Design review of a minibinder against a DUF86 domain-containing protein

Target sequence: MKDIKPFLRHIIDECEYLENASRNLEFEQFIKDETLKRAFVRSLEIIGEAAKNIPDDIKNKYKHIPWKQIAGLRDVLIHKYFGVDYKNVWKIVKEDIPKLKEDISKILEGLK

Starting design: SVLSKRSKKRMEKIMEKLLDGDEAGAERDFERLLASVKSEEERAELRRMFSMVKAEVRELKALQ

In silico complex, binder last:
């Protein structure tokens, strides 16, 4: 049986980084910082790839979590070659990541 | 960009196959795409892009 806890921890770890890095950050600072832009994109890619590795039976137990949208975050890698929408990256980090961390943490707590 | 709209659309689907772990299928699709493109400038850009994305996908999957 494949242990999914590492994938859940990868998602949580990246969400914690994104929350910490963005906590006292303004969009105007973010958009001008090439290092942060690359780091945020990379964190979203890692979150999306880890979410892809979560088995369907787990996803079916937690249907309120938008698993397809989360796995789609790895598609940011594709957009690096055709143009990244950094306003959307910022919106995801500020608006969606805190809830994602909460939801994934509850799954991890429910595993014994 | 020297890439046609059709080539961009095809590359996006090829990159999706790489992300899904089907590297062999992506390679086959990429060879078919190259065969359909006459512009050497466009072919060179497609080769560069495919090489870069393969390396990045491999790195992303290795982090897991």
């Amino acid at each position: 049986m494949k242990d999914i806890k590492p994938f859940l921890r990868h998602i949580i770890d990246e969400c914690e980084y994104l929350e910490n890095a963005s906590r006292n950050l303004e969009f105007e600072q973010f958009i001008k910082d090439e290092t942060l832009k690359r780091a945020f994109v990379r964190s979203l890619e890692i979150i999306g790839e880890a979410a892809k590795n979560i088995p369907d039976d787990i996803k079916n137990k937690y249907k309120h979590i938008p698993w397809k949208q989360i796995a789609g975050l790895r598609d940011v890698l594709i957009h690096k070659y055709f143009g990244v929408d950094y306003k959307n990256v910022w919106k995801i980090v500020k608006e969606d990541i805190p809830k994602l961390k909460e939801d994934i943490s509850k799954i991890l707590e429910g595993l014994k | 960009s020297v890439l046609s709209k059709r080539s961009k659309k095809r590359m996006e689907k090829i990159m999706e196959k790489l992300l899904d772990g089907d590297e062999a299928g992506a390679e086959r699709d990429f060879e078919r795409l190259l065969a359909s493109v006459k512009s050497e400038e466009e072919r060179a850009e497609l080769r560069r892009m495919f090489s870069m994305v393969k390396a990045e996908v491999r790195e992303l999957k290795a982090l897991q």

The site is a helical surface of the target, with a hydrophobic patch at L77, I78, Y81 and F82, charged residues including R74, E45 and E49, and a flank running past I46 and A50 to H10. The 64-residue binder meets it with helices 1 and 3 and its C-terminal residue. All structures and outcomes here are computed, and none is measured in an assay.

Substitutions always refer to the binder. Each variant is made from and compared with the current lead, initially the starting design.

1. D20->E, V53->Q and L60->R give a large predicted loss. No reliable pose emerges. In the lead, V53 rests on target Y81 and L60 on target E45, I46 and E49, so polar replacements may cost hydrophobic contact. Lengthening D20 could also disturb its salt bridge to target R74.

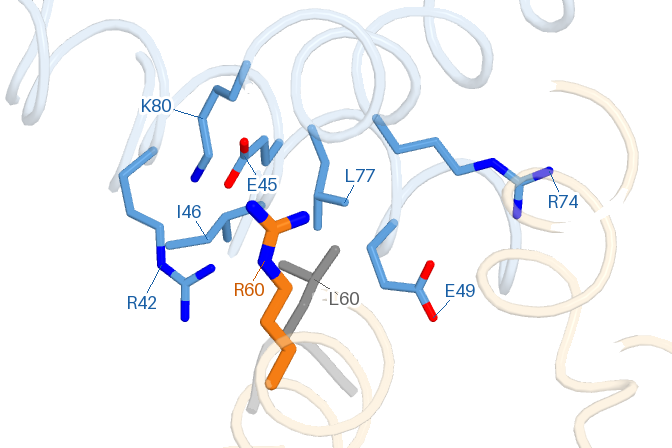
L60->R laid onto the lead's pose near target E45, I46 and E49, with the old side chain gray, the new one orange and target residues blue. Throughout, dashed lines are the polar contacts of just the one model drawn; the text counts only contacts that most of the models share.

2. S51->E, V53->F and K61->R leave predicted binding about the same, and the lead stays. F53 extends from target Y81 to L77 and I78, while binder V57 loses L77. R61 keeps the salt bridge to target E49 but approaches the positive K52 and R74. Position 51 stays off the interface. These changes may offset one another.

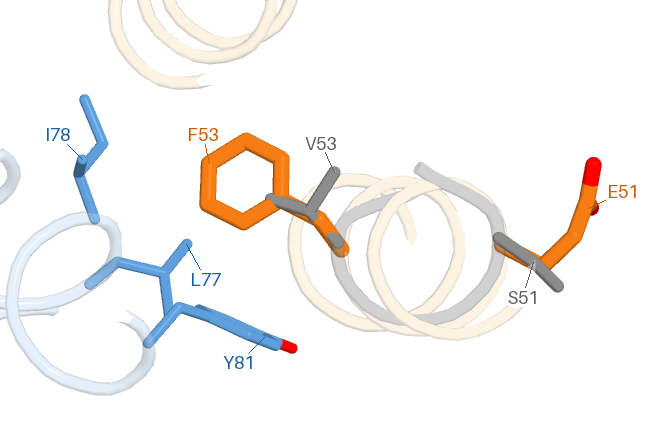
V53->F and S51->E, with target L77, I78 and Y81.

3. With E16->S, L19->R and E59->I, the predicted effect is strongly negative. The model cannot place the binder with confidence. E16 and E59 only graze the target, making L19 the likelier cause: it lies against target I78, and arginine there would put positive charge beside target R74.

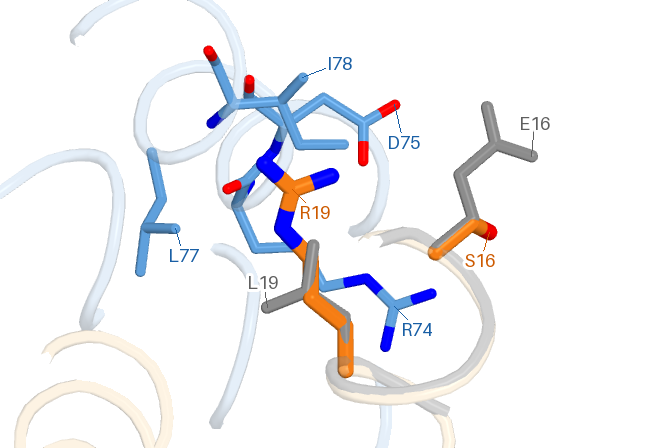
L19->R and E16->S laid onto the lead's pose near target R74, D75 and I78.

4. L19->M with M49->D makes a far poorer predicted binder. Its pose is uncertain. Binder M49 normally lies against target Y81 and F82, and a short, charged aspartate is probably ill suited to those rings. The methionine at 19 cannot be judged separately.

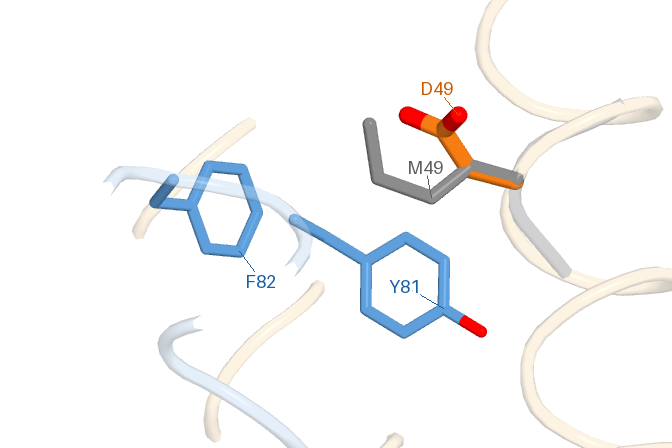
M49->D laid onto the lead's pose beside target Y81 and F82.

5. D20->E and E56->R bring a large predicted loss. Again there is no dependable pose. The lead's E56 forms a salt bridge with target K80 and a hydrogen bond with Y81, and reversing its charge would plausibly turn attraction to K80 into repulsion.

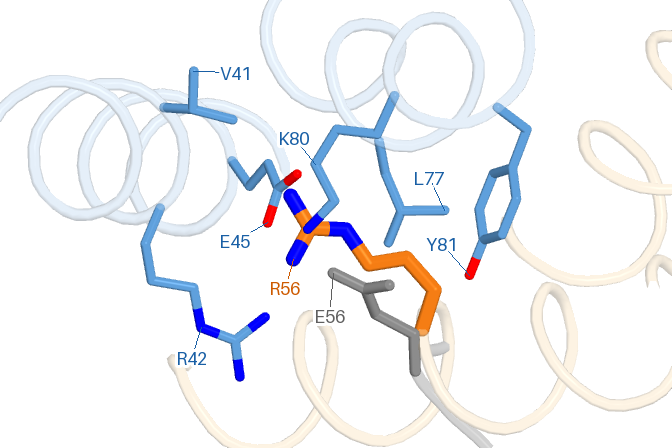
E56->R laid onto the lead's pose near target R42, E45, K80 and Y81.

6. For D20->Y, M49->F and V57->A, the predicted effect is negative. The pose is too uncertain to explain it. Tyrosine cannot reproduce D20's salt bridge to target R74, alanine offers target L77 less surface, and phenylalanine may fit target Y81 and F82 less easily than flexible methionine.

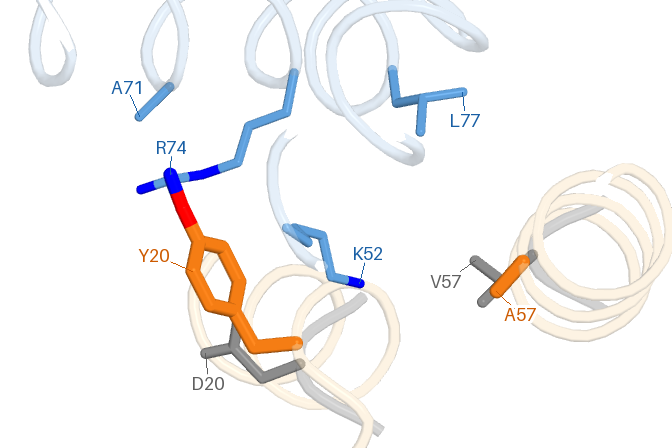
D20->Y and V57->A, with target R74 and L77.

7. E56->D and Q64->V produce a large predicted gain, and this variant becomes the current lead. D56 keeps its links to target K80 and Y81 and adds a salt bridge to R42. V64 gives up glutamine's hydrogen bond to target H10 but reaches F7 and I46 as well as E49 and A50, suggesting that this flank suits a compact hydrophobic group. Binder L60 also picks up target L77.

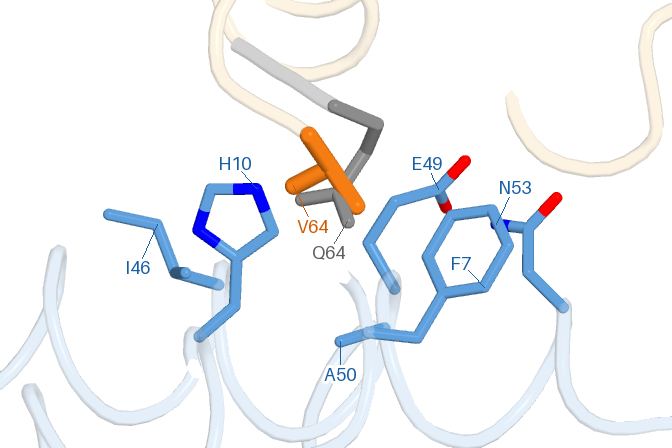
Q64->V among target F7, H10, I46, E49 and A50.

8. The variant with K8->R, M11->R and M15->W is a much poorer predicted binder. W15 retains target I78 but loses Y81 and F82, perhaps because the rigid ring cannot settle where methionine does. R11 touches target F82, but position 8 and binder M49 no longer do. Binder M52 also loses its backbone hydrogen bond with target Y81.

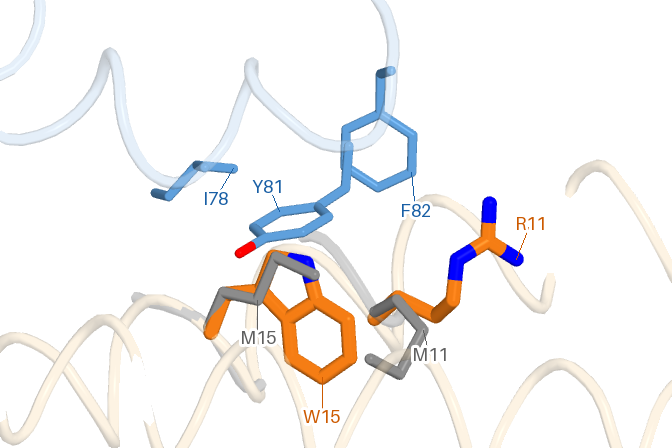
M15->W and M11->R beside target I78, Y81 and F82.

9. E16->K with V53->F has a positive predicted effect, and both are carried forward. Where E16 barely reaches target I78, K16 lies against it and forms a salt bridge with D75. F53 spans target L77, I78 and Y81, with a backbone hydrogen bond to Y81, although binder D56 loses target R42. V53->F brings no net gain in variant 2, so the lysine or the changed background may matter.

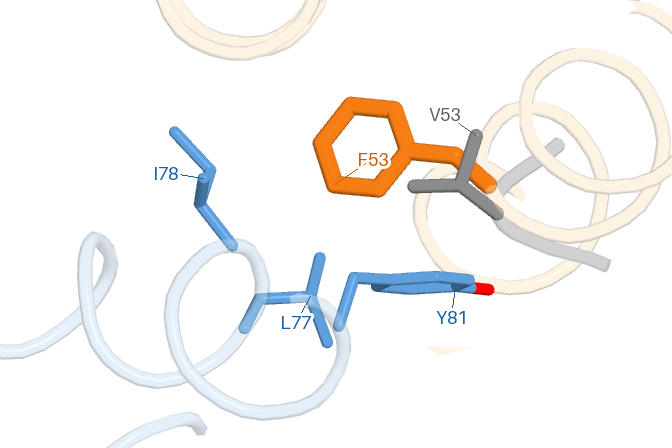
V53->F against target L77, I78 and Y81.

10. E12->F, K61->R and L63->A yield a better predicted binder, which takes over as the current lead. E12 touches only target F82, whereas F12 covers I78, H79 and F82, plausibly a better match for this largely nonpolar surface. R61 loses the salt bridge to target E49 and sits near K52, so its contacts do not explain the gain. Position 63 is marginal before and after.

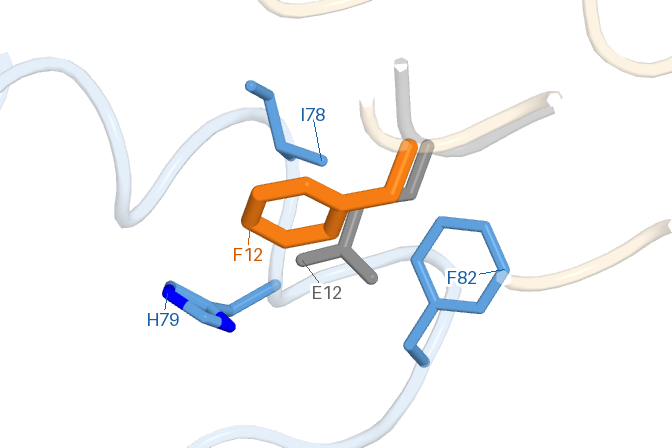
E12->F against target I78, H79 and F82.

11. F53->A, A63->L and V64->Q cause a large predicted loss. A53 keeps target Y81 but leaves L77 and I78, and binder M49 loses Y81. Q64 hydrogen-bonds to target H10 but gives up I46. L63 now reaches I46, which apparently does not make up for the thinner packing elsewhere.

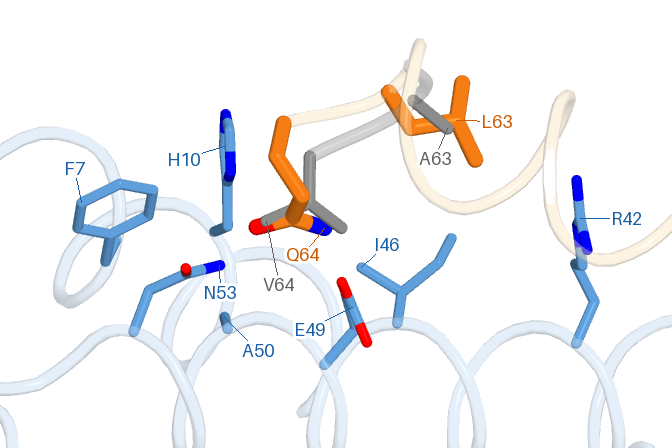
V64->Q and A63->L near target F7, H10, I46 and A50.

12. The predicted effect of F53->V with L60->M is negative. Valine shrinks the contact at 53 to target Y81 alone, and binder M49 again loses that ring. M60 trades target I46 for R74 and L77. Either loss of hydrophobic coverage could be responsible, even though binder D56 regains target K80.

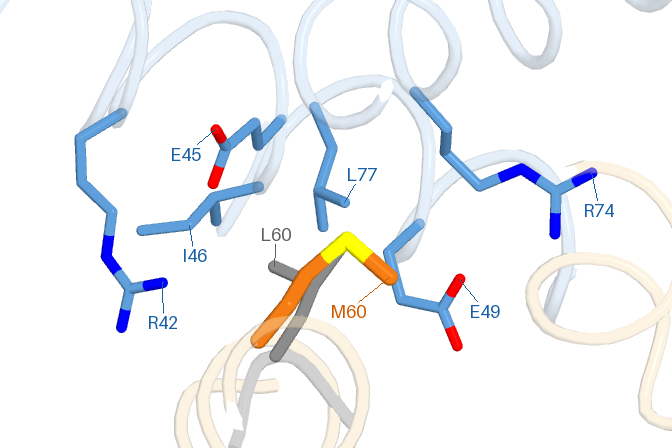
L60->M among target E45, I46, E49, R74 and L77.

13. K16->D and F53->R make a far poorer predicted binder. No trustworthy pose results. Aspartate would face the like charge of target D75, the partner of K16, while arginine would bring charge onto the hydrophobic patch that F53 covers.

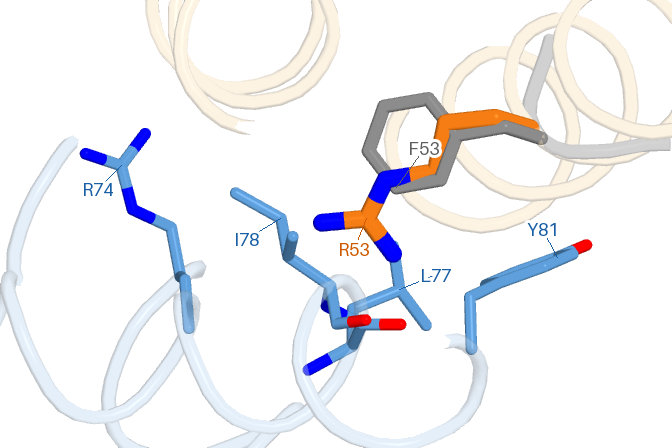
F53->R laid onto the lead's pose near target L77, I78 and Y81.

14. A large predicted loss follows L19->K, E59->H and L60->M. The binding mode is unresolved. Lysine would place positive charge against target R74, histidine would likely forfeit the salt bridge that E59 makes in this lead with target R42, and M60 may again let go of target I46.

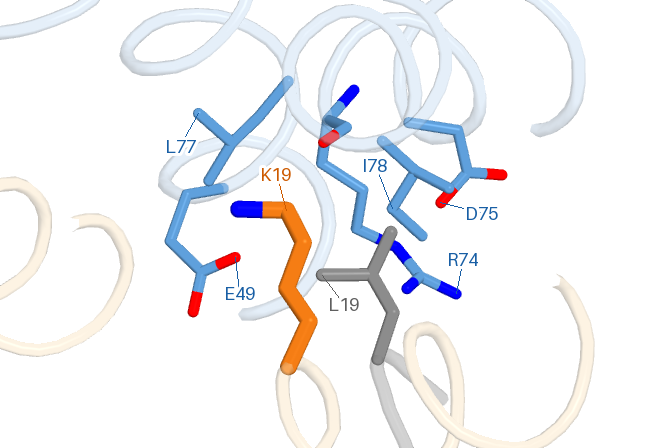
L19->K near target R74, D75 and I78.

15. A63->R with V64->S is a predicted loss. Small, polar S64 touches only target E49, giving up F7, I46, A50 and the backbone hydrogen bond with H10. R63 reaches target I46 but brings its charge close to R42. Both changes look unfavorable.

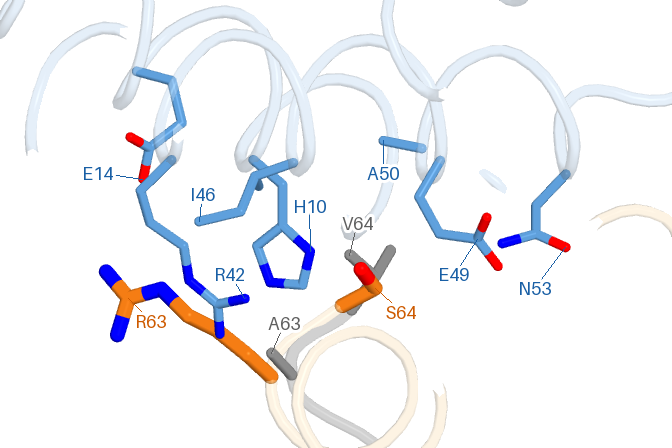
V64->S and A63->R near target H10, R42, I46 and E49.

16. For L19->F, F53->M and D56->S, the predicted effect is strongly negative. F19 keeps leucine's contacts and adds target L77, and S56 keeps aspartate's contacts without its charge. M53 holds only target Y81, which binder M15 loses. Reduced coverage at 53 is the most visible cost, though it is not isolated.

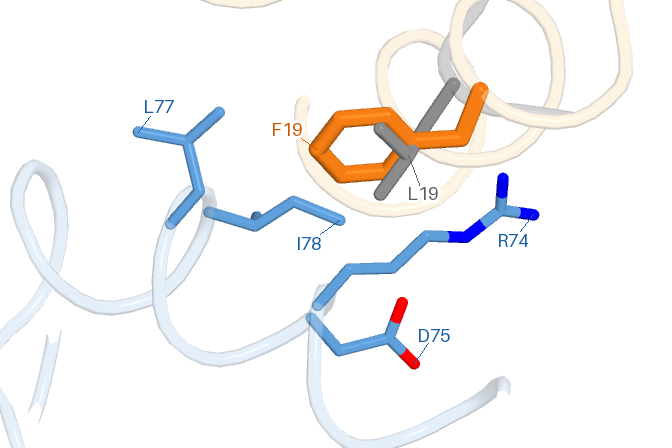
L19->F beside target R74, L77 and I78.

17. L19->N, G21->W and V64->Y result in a much poorer predicted binder. N19 adds hydrogen bonds to target R74 and D75, W21 reaches target E49, K52 and N53, and Y64 lies against target H10 and hydrogen-bonds to the I46 backbone. Binder K16 loses its packing on target D75, but the contacts do little to explain the outcome. Burying a polar group at 19 or replacing a loop glycine may be costly.

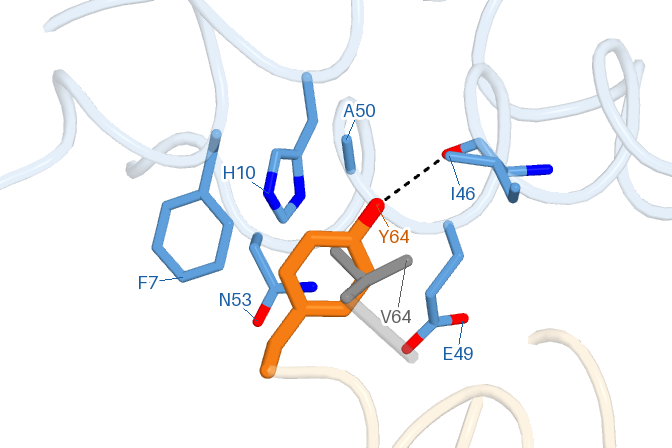
V64->Y among target F7, H10, I46, E49 and A50.

18. K8->M and D56->E have a negative predicted effect. M8 meets target F82 as lysine does, and E56 adds a salt bridge to target K80 and packing on Y81. However, backbone hydrogen bonds disappear between binder M52 and target Y81 and between binder V64 and target H10. The longer acid may shift helix 3 slightly.

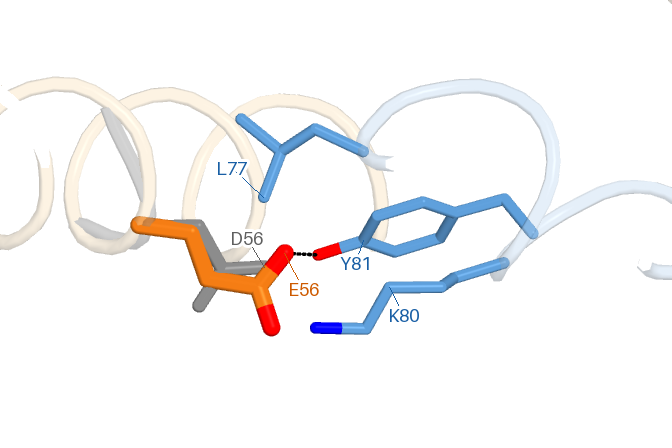
D56->E near target L77, K80 and Y81.

The best design is variant 10, a far better predicted binder than the start, with a confidently modelled interface. It carries E12->F, E16->K, V53->F, E56->D, K61->R, L63->A and Q64->V.

Final design: SVLSKRSKKRMFKIMKKLLDGDEAGAERDFERLLASVKSEEERAELRRMFSMFKADVRELRAAV

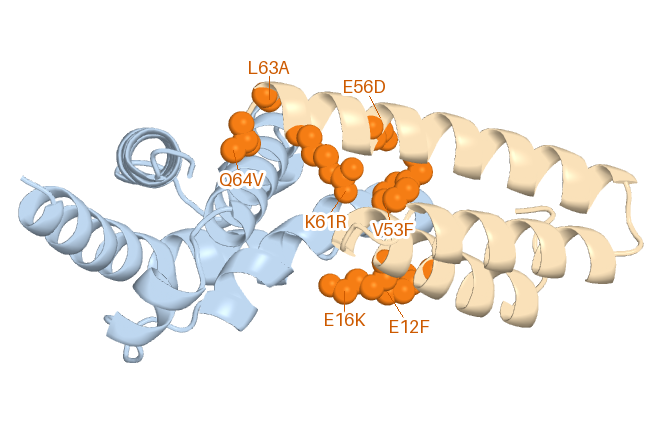
The whole final complex, with the target pale blue, the binder pale orange and side chains that differ from the start as orange spheres.

No substitution is tested alone, so individual preferences are inferences. The predictions favor broad hydrophobic coverage of target L77, I78, Y81 and F82, using phenylalanine at binder positions 12 and 53, methionine at 15 and 49, and leucine at 19. On the flank, they favor leucine at 60 against target I46 and a compact valine at 64 against F7, I46 and A50. Around these, they favor complementary charge, with binder K16 facing target D75, D20 facing R74 and E59 facing R42, plus a short acid at 56 that hydrogen-bonds to target Y81.

The predictions disfavor charge at binder positions 19, 49, 53 and 60, a smaller side chain at 53, tryptophan at 15, and polar or bulky replacements for V64. Added contacts are not enough for a predicted gain, particularly when existing hydrophobic packing or backbone hydrogen bonds are given up.